The target is 3-hydroxyanthranilate 3,4-dioxygenase.

Target sequence: MERCVRVKSWVEENRASFQPPVCNKLMHQEQLKIMFVGGPNTRKDYHIEEGEEVFYQLEGDMVLRVLEQGEHRDVVIRQGEIFLLPARVPHSPQRFANTMGLVIERRRMETELDGLRYYVGDTEDVLFEKWFHCKDLGTQLAPIIQESSPTDKAAAKARDRM

Starting binder sequence: GVNVEIVIFPKNGDFYAVARFDKDYDEGEVAEVIKLVSDELARQARRRYGDDAPLKIEYEFVDFDDELDEDDDDYSFILFRLTR

All structures and binding effects described here are computed, and only experiments could confirm them.

The first step mutates binder Asn3 to Gln, in the N-terminal loop. The starting design cannot be placed reliably on the target, so Asn3 has no known partner. The modelled interaction gets stronger, and the variant becomes the current lead. Gln3 rests against target His133, perhaps because its extra methylene lets it reach the ring.

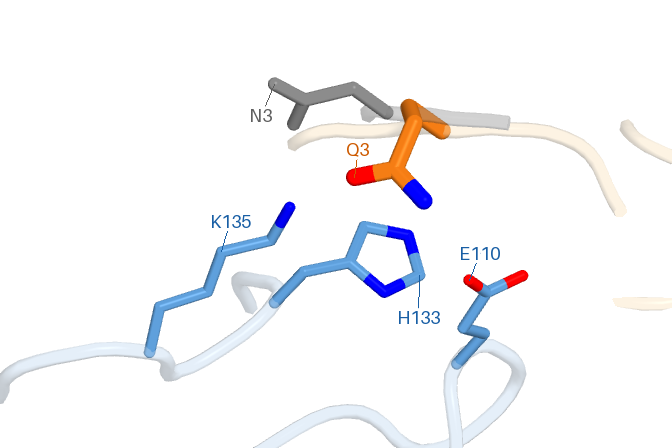
Binder Asn3 to Gln near target Glu110, His133 and Lys135, with the old side chain gray, the new one orange and target residues blue. In every panel, a dashed line is a polar contact in that particular model; the text goes by what most predictions agree on, which may be fewer bonds.

Next comes Gly1 to Ser, at the tip of the binder, where the glycine only grazes target Glu110. Computed binding goes up, and the mutation is kept. Ser1 forms a hydrogen bond to Glu110. Farther away, binder Arg48 gains a salt bridge to target Glu129 and a contact with Val126, while nearing the like charge of target Arg117. The benefit could come from either region.

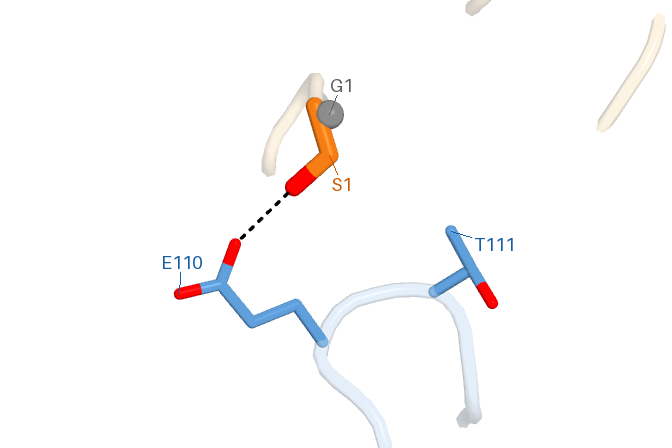
Binder Gly1 to Ser, with target Glu110 and Thr111.

Binder Asp71 to Glu lengthens a loop residue that has no lasting contact with the target. The mutation is predicted to be tolerated, with no real gain, and the current lead stays as it is. Glu71 finds no partner either, as seems reasonable for an exchange of similar acids away from the target surface.

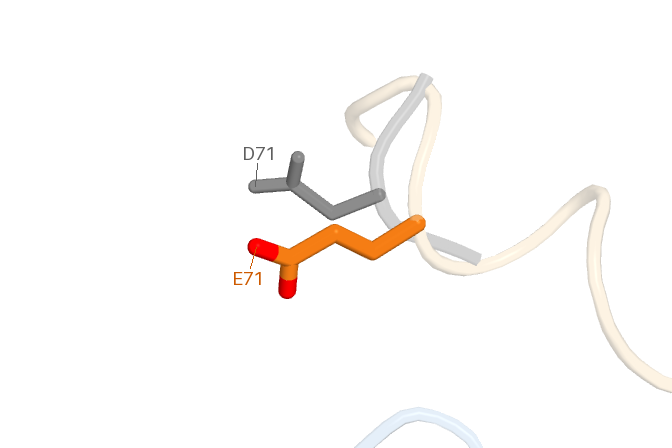
Binder Asp71 to Glu, with no target residue near enough to show.

In the binder's first helix, the step is Arg43 to Lys. The arginine forms a salt bridge with target Glu50 and lies against target Arg88, despite their shared charge. Computed binding is essentially unchanged, so Arg43 remains. Lysine reproduces these contacts, which suggests that either positive side chain can serve. Binder Arg48 loses its recently acquired contacts, at no evident net cost.

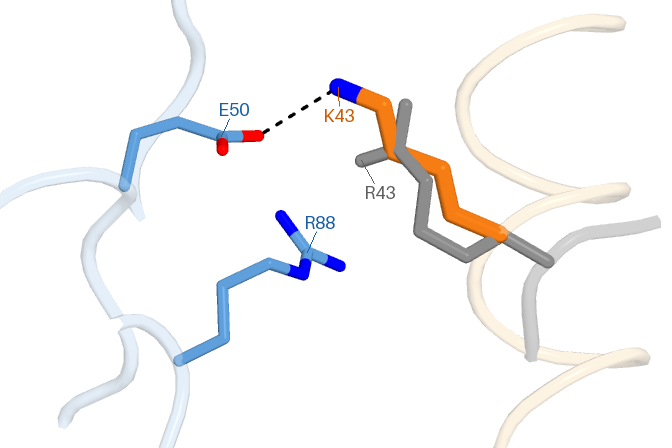
Binder Arg43 to Lys, with target Glu50 and Arg88.

The mutation Ile8 to His falls in the binder's first strand. Ile8 makes a backbone hydrogen bond with target Glu129 and nestles against that residue and target Trp131. The variant is expected to be a much weaker binder and is discarded. It has no reliable placement on the target, so its contacts cannot be read. A polar ring may be a poor substitute for a branched hydrocarbon that favors strand geometry and covers a nonpolar surface.

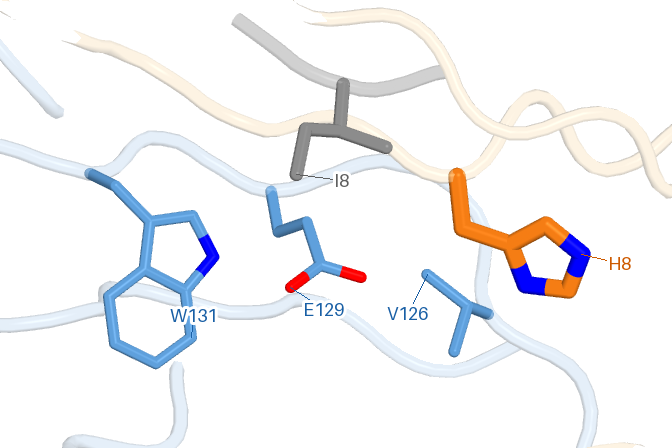
Binder Ile8 to His, laid onto the earlier design's pose, with target Val126, Glu129 and Trp131.

Back on the helix, binder Glu40 to Tyr replaces an acid that pairs with target Arg88 and touches target Trp131. This is computed to be favorable and enters the current lead. Tyr40 lies against target Leu113 and Trp131, with hydrogen bonds to target Glu50 and the Leu113 backbone. Binder Ile6 also reaches Leu113. An aromatic ring with a polar tip appears to suit this patch well enough to offset the lost salt bridge, along with contacts lost by binder Glu5, Val7 and Gln44.

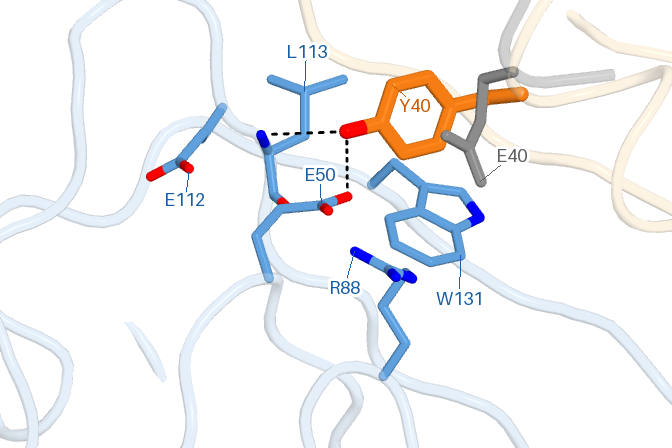
Binder Glu40 to Tyr, with target Glu50, Arg88, Glu112, Leu113 and Trp131.

Two binder mutations arrive together, Val2 to Gln and Val7 to Tyr. Val2 brushes target His133, while Val7, on the first strand, fits against Thr151, Asp152 and Ala155 of a target helix. Computed binding goes down sharply, and both valines stay. Gln2 meets target Lys135, and Tyr7 keeps Ala155 but trades its other partners for target Phe128 and Lys130. Binder Ser1 and Val4 lose their hydrogen bonds to the target. The large ring may not fit where valine does, although the two mutations cannot be judged separately.

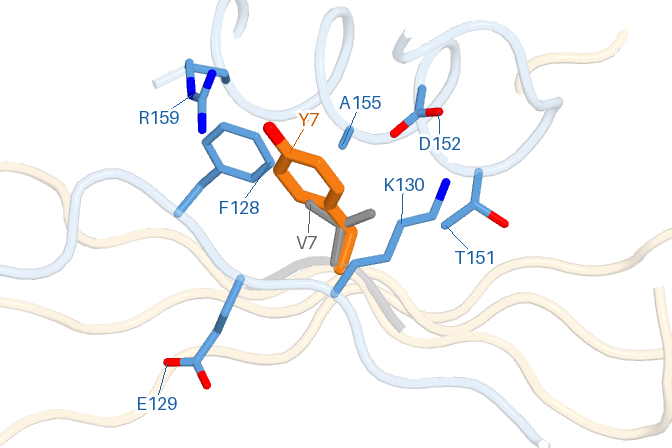
Binder Val7 to Tyr, with target residues including Phe128, Lys130, Thr151, Asp152 and Ala155.

The following step combines binder Gln44 to Ser with a repeat of Asp71 to Glu. Gln44 hydrogen bonds from the helix to target Glu129, and Asp71 has no regular partner. The pair is predicted to be advantageous, and both are carried forward. Ser44 keeps the bond to Glu129, Glu71 remains unengaged, and binder Glu5 regains a hydrogen bond to target Ser149. Since Glu71 alone made no difference earlier, serine is the likelier cause, possibly because it bonds to the same partner with less flexibility to give up.

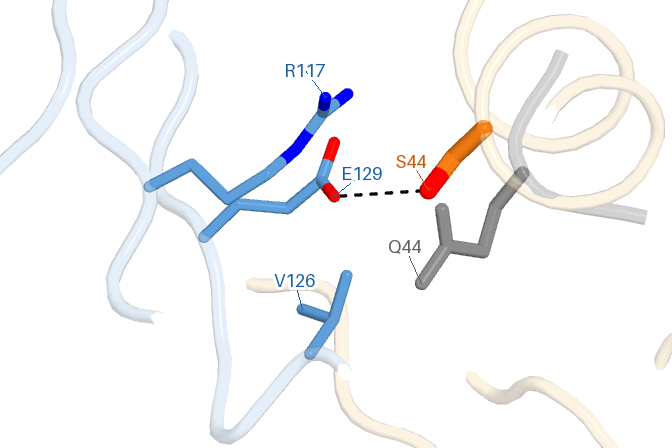
Binder Gln44 to Ser, with target Arg117, Val126 and Glu129.

Binder Ile8 to Tyr is then paired with Tyr16 to Phe. Ile8 adjoins target Glu129 and Trp131, and Tyr16, on the second strand, leans on target Met162. The modelled interaction gets far weaker, and neither mutation is adopted. No dependable arrangement of the complex emerges. Together with the histidine result, this suggests that position 8 accommodates rings poorly, though the missing hydroxyl at position 16 could contribute.

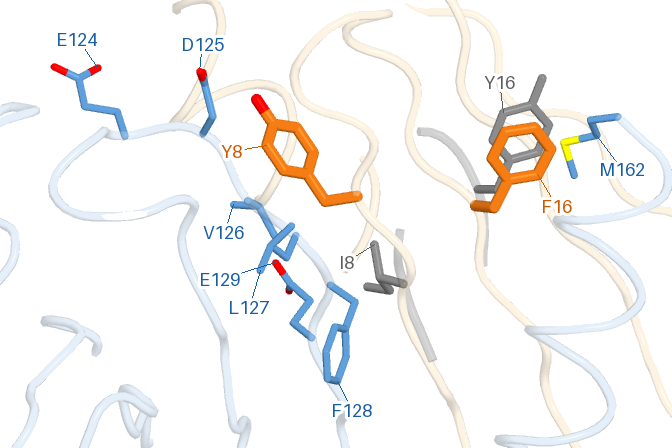
Binder Ile8 to Tyr and Tyr16 to Phe, laid onto the earlier design's pose, with target Glu124 through Glu129 and Met162.

The next step makes four binder mutations: Leu36 to Arg, Val62 to Glu, Asp66 to Glu and Asp69 to Gly. Leu36, on the helix, skims target Thr111 and Leu113. Of the three loop residues, only Asp69 engages the target, through a salt bridge to Lys153. The result is expected to be a stronger binder and becomes the current lead. Arg36 hydrogen bonds to the Thr111 backbone, while the new loop residues make no persistent contact. Binder Arg20 gains a hydrogen bond to target Thr151. These bonds may outweigh the losses, which include the Asp69 salt bridge, the bond from binder Tyr40 to target Glu50 and the contact of binder Ile8 with target Trp131, but no single mutation can be credited.

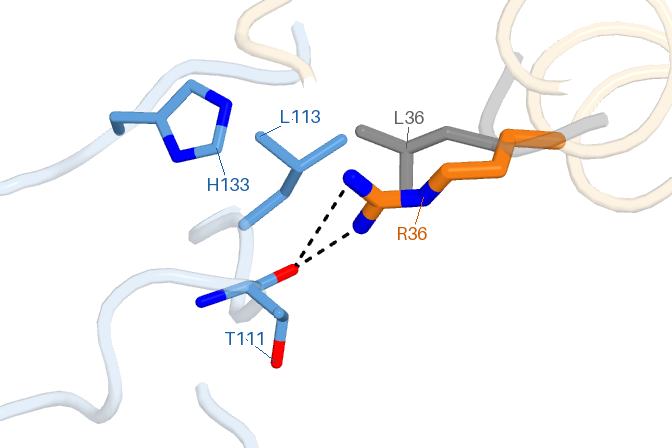
Binder Leu36 to Arg, with target Thr111, Leu113 and His133.

Binder Lys11 to Ile alters a first-strand residue that hydrogen bonds to the backbone of target Arg159 and touches target Met162. The mutation is predicted to be highly damaging, so lysine is retained. Ile11 contacts both target residues but lacks the hydrogen bond. The binder also loses the Arg20 bond to target Thr151 and a salt bridge from its Arg47 to target Glu129. Nonpolar contact apparently cannot replace what the long, amine-tipped side chain provides.

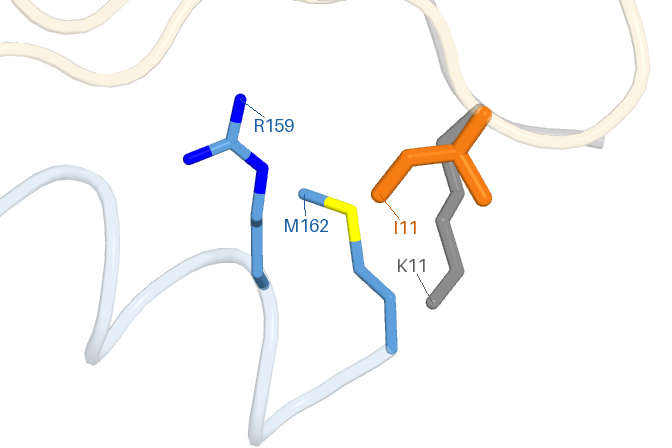
Binder Lys11 to Ile, with target Arg159 and Met162.

Another step restores the binder's original N-terminus, with Ser1 to Gly and Gln3 to Asn, and adds Lys35 to Asp and Arg36 to Ile. Ser1 now only skirts target Glu110 and Thr111, Gln3 sits against target His133, Lys35 has no partner, and Arg36 bonds to the Thr111 backbone. Computed binding goes down, and the set is dropped. Asn3 still meets His133, Gly1 and Asp35 are unengaged, and Ile36 makes only glancing contact with target Leu113. The loss of polar links from binder Arg36, Arg20 and Arg47 is a plausible cause, though the four mutations are confounded.

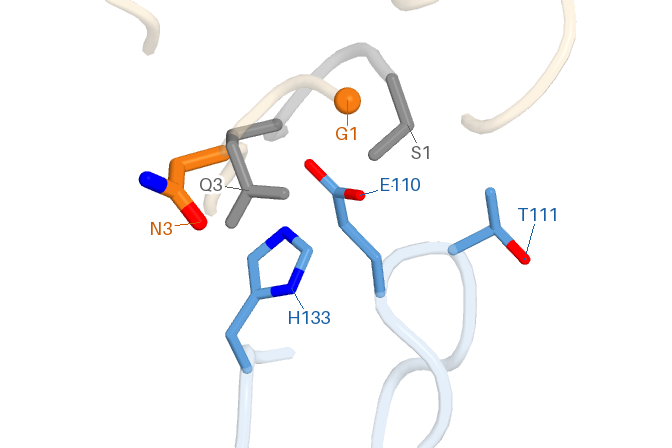
Binder Gln3 to Asn and Ser1 to Gly, with target Glu110, Thr111 and His133.

Binder Glu5 to Ile changes a strand residue that forms a salt bridge with target Lys130 and a hydrogen bond with target Thr151. It is computed to be strongly unfavorable, and the current lead stands. Ile5 still touches Thr151 but can make neither polar interaction, and binder Val4 and Arg20 lose their hydrogen bonds as well. New nonpolar contacts from binder Ile8 and Phe9 do not compensate, which suggests that the carboxylate helps anchor the strand.

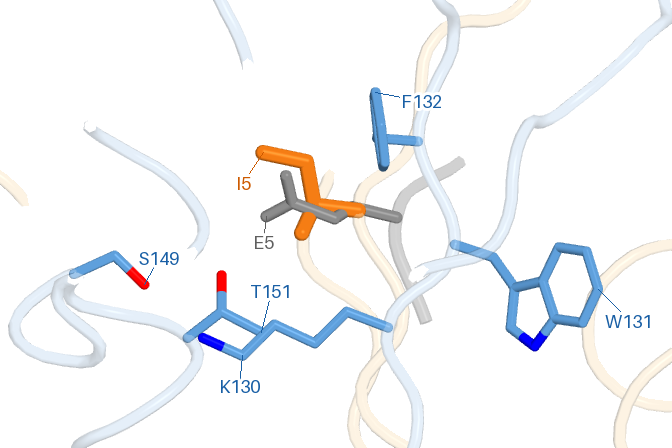
Binder Glu5 to Ile, with target Lys130, Trp131, Phe132, Ser149 and Thr151.

Binder Arg36 to Trp is tested alone, replacing the side chain that bonds to the backbone of target Thr111. The modelled interaction gets much weaker, and arginine stays. Trp36 gives up that bond and settles against target Leu113 and Trp131, while binder Tyr40 leaves Leu113 and bonds to target Arg117. Binder Val18 and Arg20 each lose an interaction with the target helix. The indole may compete with Tyr40 for one patch, and like leucine and isoleucine it fails to supply arginine's hydrogen bond.

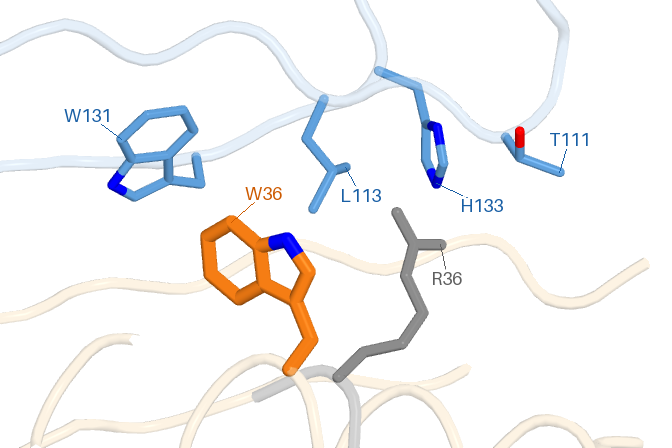
Binder Arg36 to Trp, with target Thr111, Leu113, Trp131 and His133.

A further step joins binder Val2 to Ser, Tyr16 to Phe, Tyr40 to Ile and Glu67 to Lys. Val2 lightly touches target His133, Tyr16 meets target Met162, and Tyr40 covers target Leu113 and Trp131. Glu67 lies along target Lys157 and pairs with target Arg161. Computed binding goes down steeply, and none is kept. Phe16 retains Met162, but Ile40 reaches only Trp131, and Ser2 and Lys67 have no stable partners. Binder Val4, Arg20 and Arg47 also lose polar links. The smaller side chain at position 40 and the charge reversal beside two basic residues are both plausible causes.

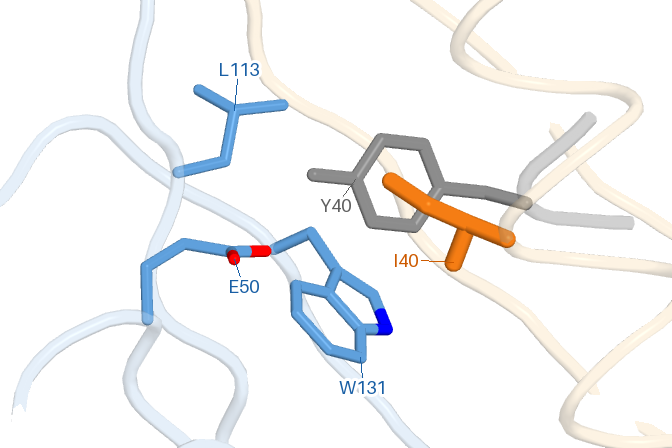
Binder Tyr40 to Ile, with target Glu50, Leu113 and Trp131.

Binder Ile6 to Val comes with Glu67 to Gln, Glu71 to Ser and Phe77 to Trp. Ile6 lies against target Trp131 and pairs with its backbone. In the current lead, Glu67 and Glu71 form salt bridges with target Arg161 and Lys153, respectively, and Phe77 rests on target Pro150 and Ala154. The combination is predicted to be severely damaging and is set aside. Val6 and Trp77 preserve the old contacts, with Trp77 adding target Thr151, but both salt bridges vanish, as does the one between binder Glu5 and target Lys130. Lost charge pairing is a likely explanation, although the size changes at positions 6 and 77 may also matter.

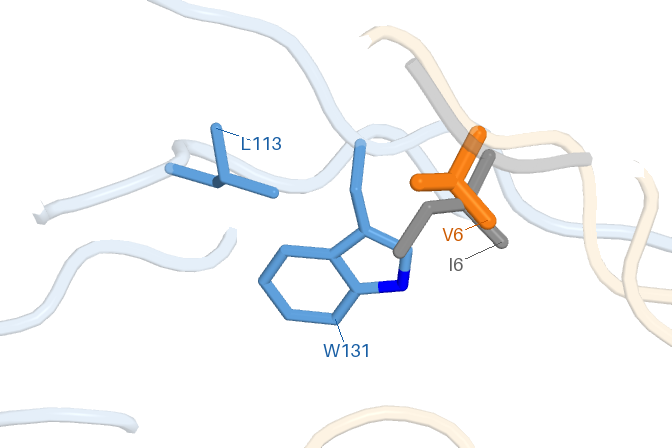
Binder Ile6 to Val, with target Leu113 and Trp131.

The best design is therefore the one from the tenth step, which differs from the start in having Ser1, Gln3, Arg36, Tyr40, Ser44, Glu62, Glu66, Gly69 and Glu71. It is expected to be a far stronger binder than the starting design, and its interface is predicted with confidence.

Final binder sequence: SVQVEIVIFPKNGDFYAVARFDKDYDEGEVAEVIKRVSDYLARSARRRYGDDAPLKIEYEFEDFDEELGEEDDDYSFILFRLTR

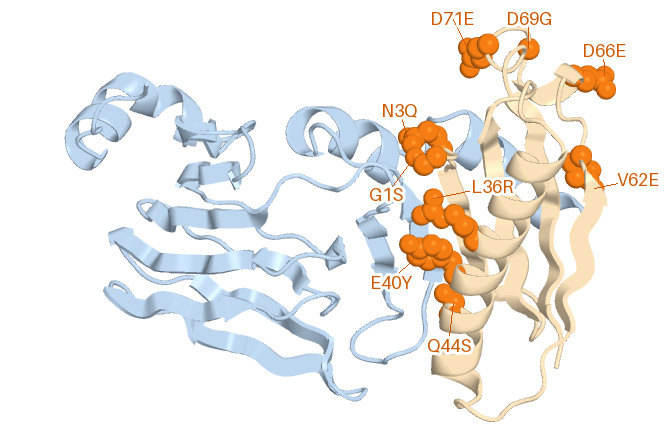
The whole final complex, with the target pale blue, the binder pale orange and side chains that differ from the start as orange spheres.

For this target, the predictions favor a binder strand whose positions 6 and 8 pair with the backbone of target Trp131 and Glu129. Along that strand they prefer an acid at 5 for target Lys130 and Thr151, compact branched side chains at 7 and 8, and lysine at 11 for the backbone of target Arg159. Serine at 1 and glutamine at 3 help in the preceding loop. On the binder helix, they favor arginine at 36 for the backbone of target Thr111, tyrosine at 40 over target Leu113 and Trp131, and probably serine at 44 beside target Glu129. In the preferred model, binder Phe9, Tyr16, Val18, Phe64, Phe77 and Leu79 cover the target's C-terminal helical segment, while acids at 67 and 71 meet its basic residues.

The predictions disfavor replacing binder Glu5 or Lys11 with a nonpolar residue such as isoleucine, and placing a ring at position 8 or 36. On the less certain evidence of combined mutations, they also argue against enlarging binder Val7, shrinking Tyr40 or removing the negative charges at 67 and 71.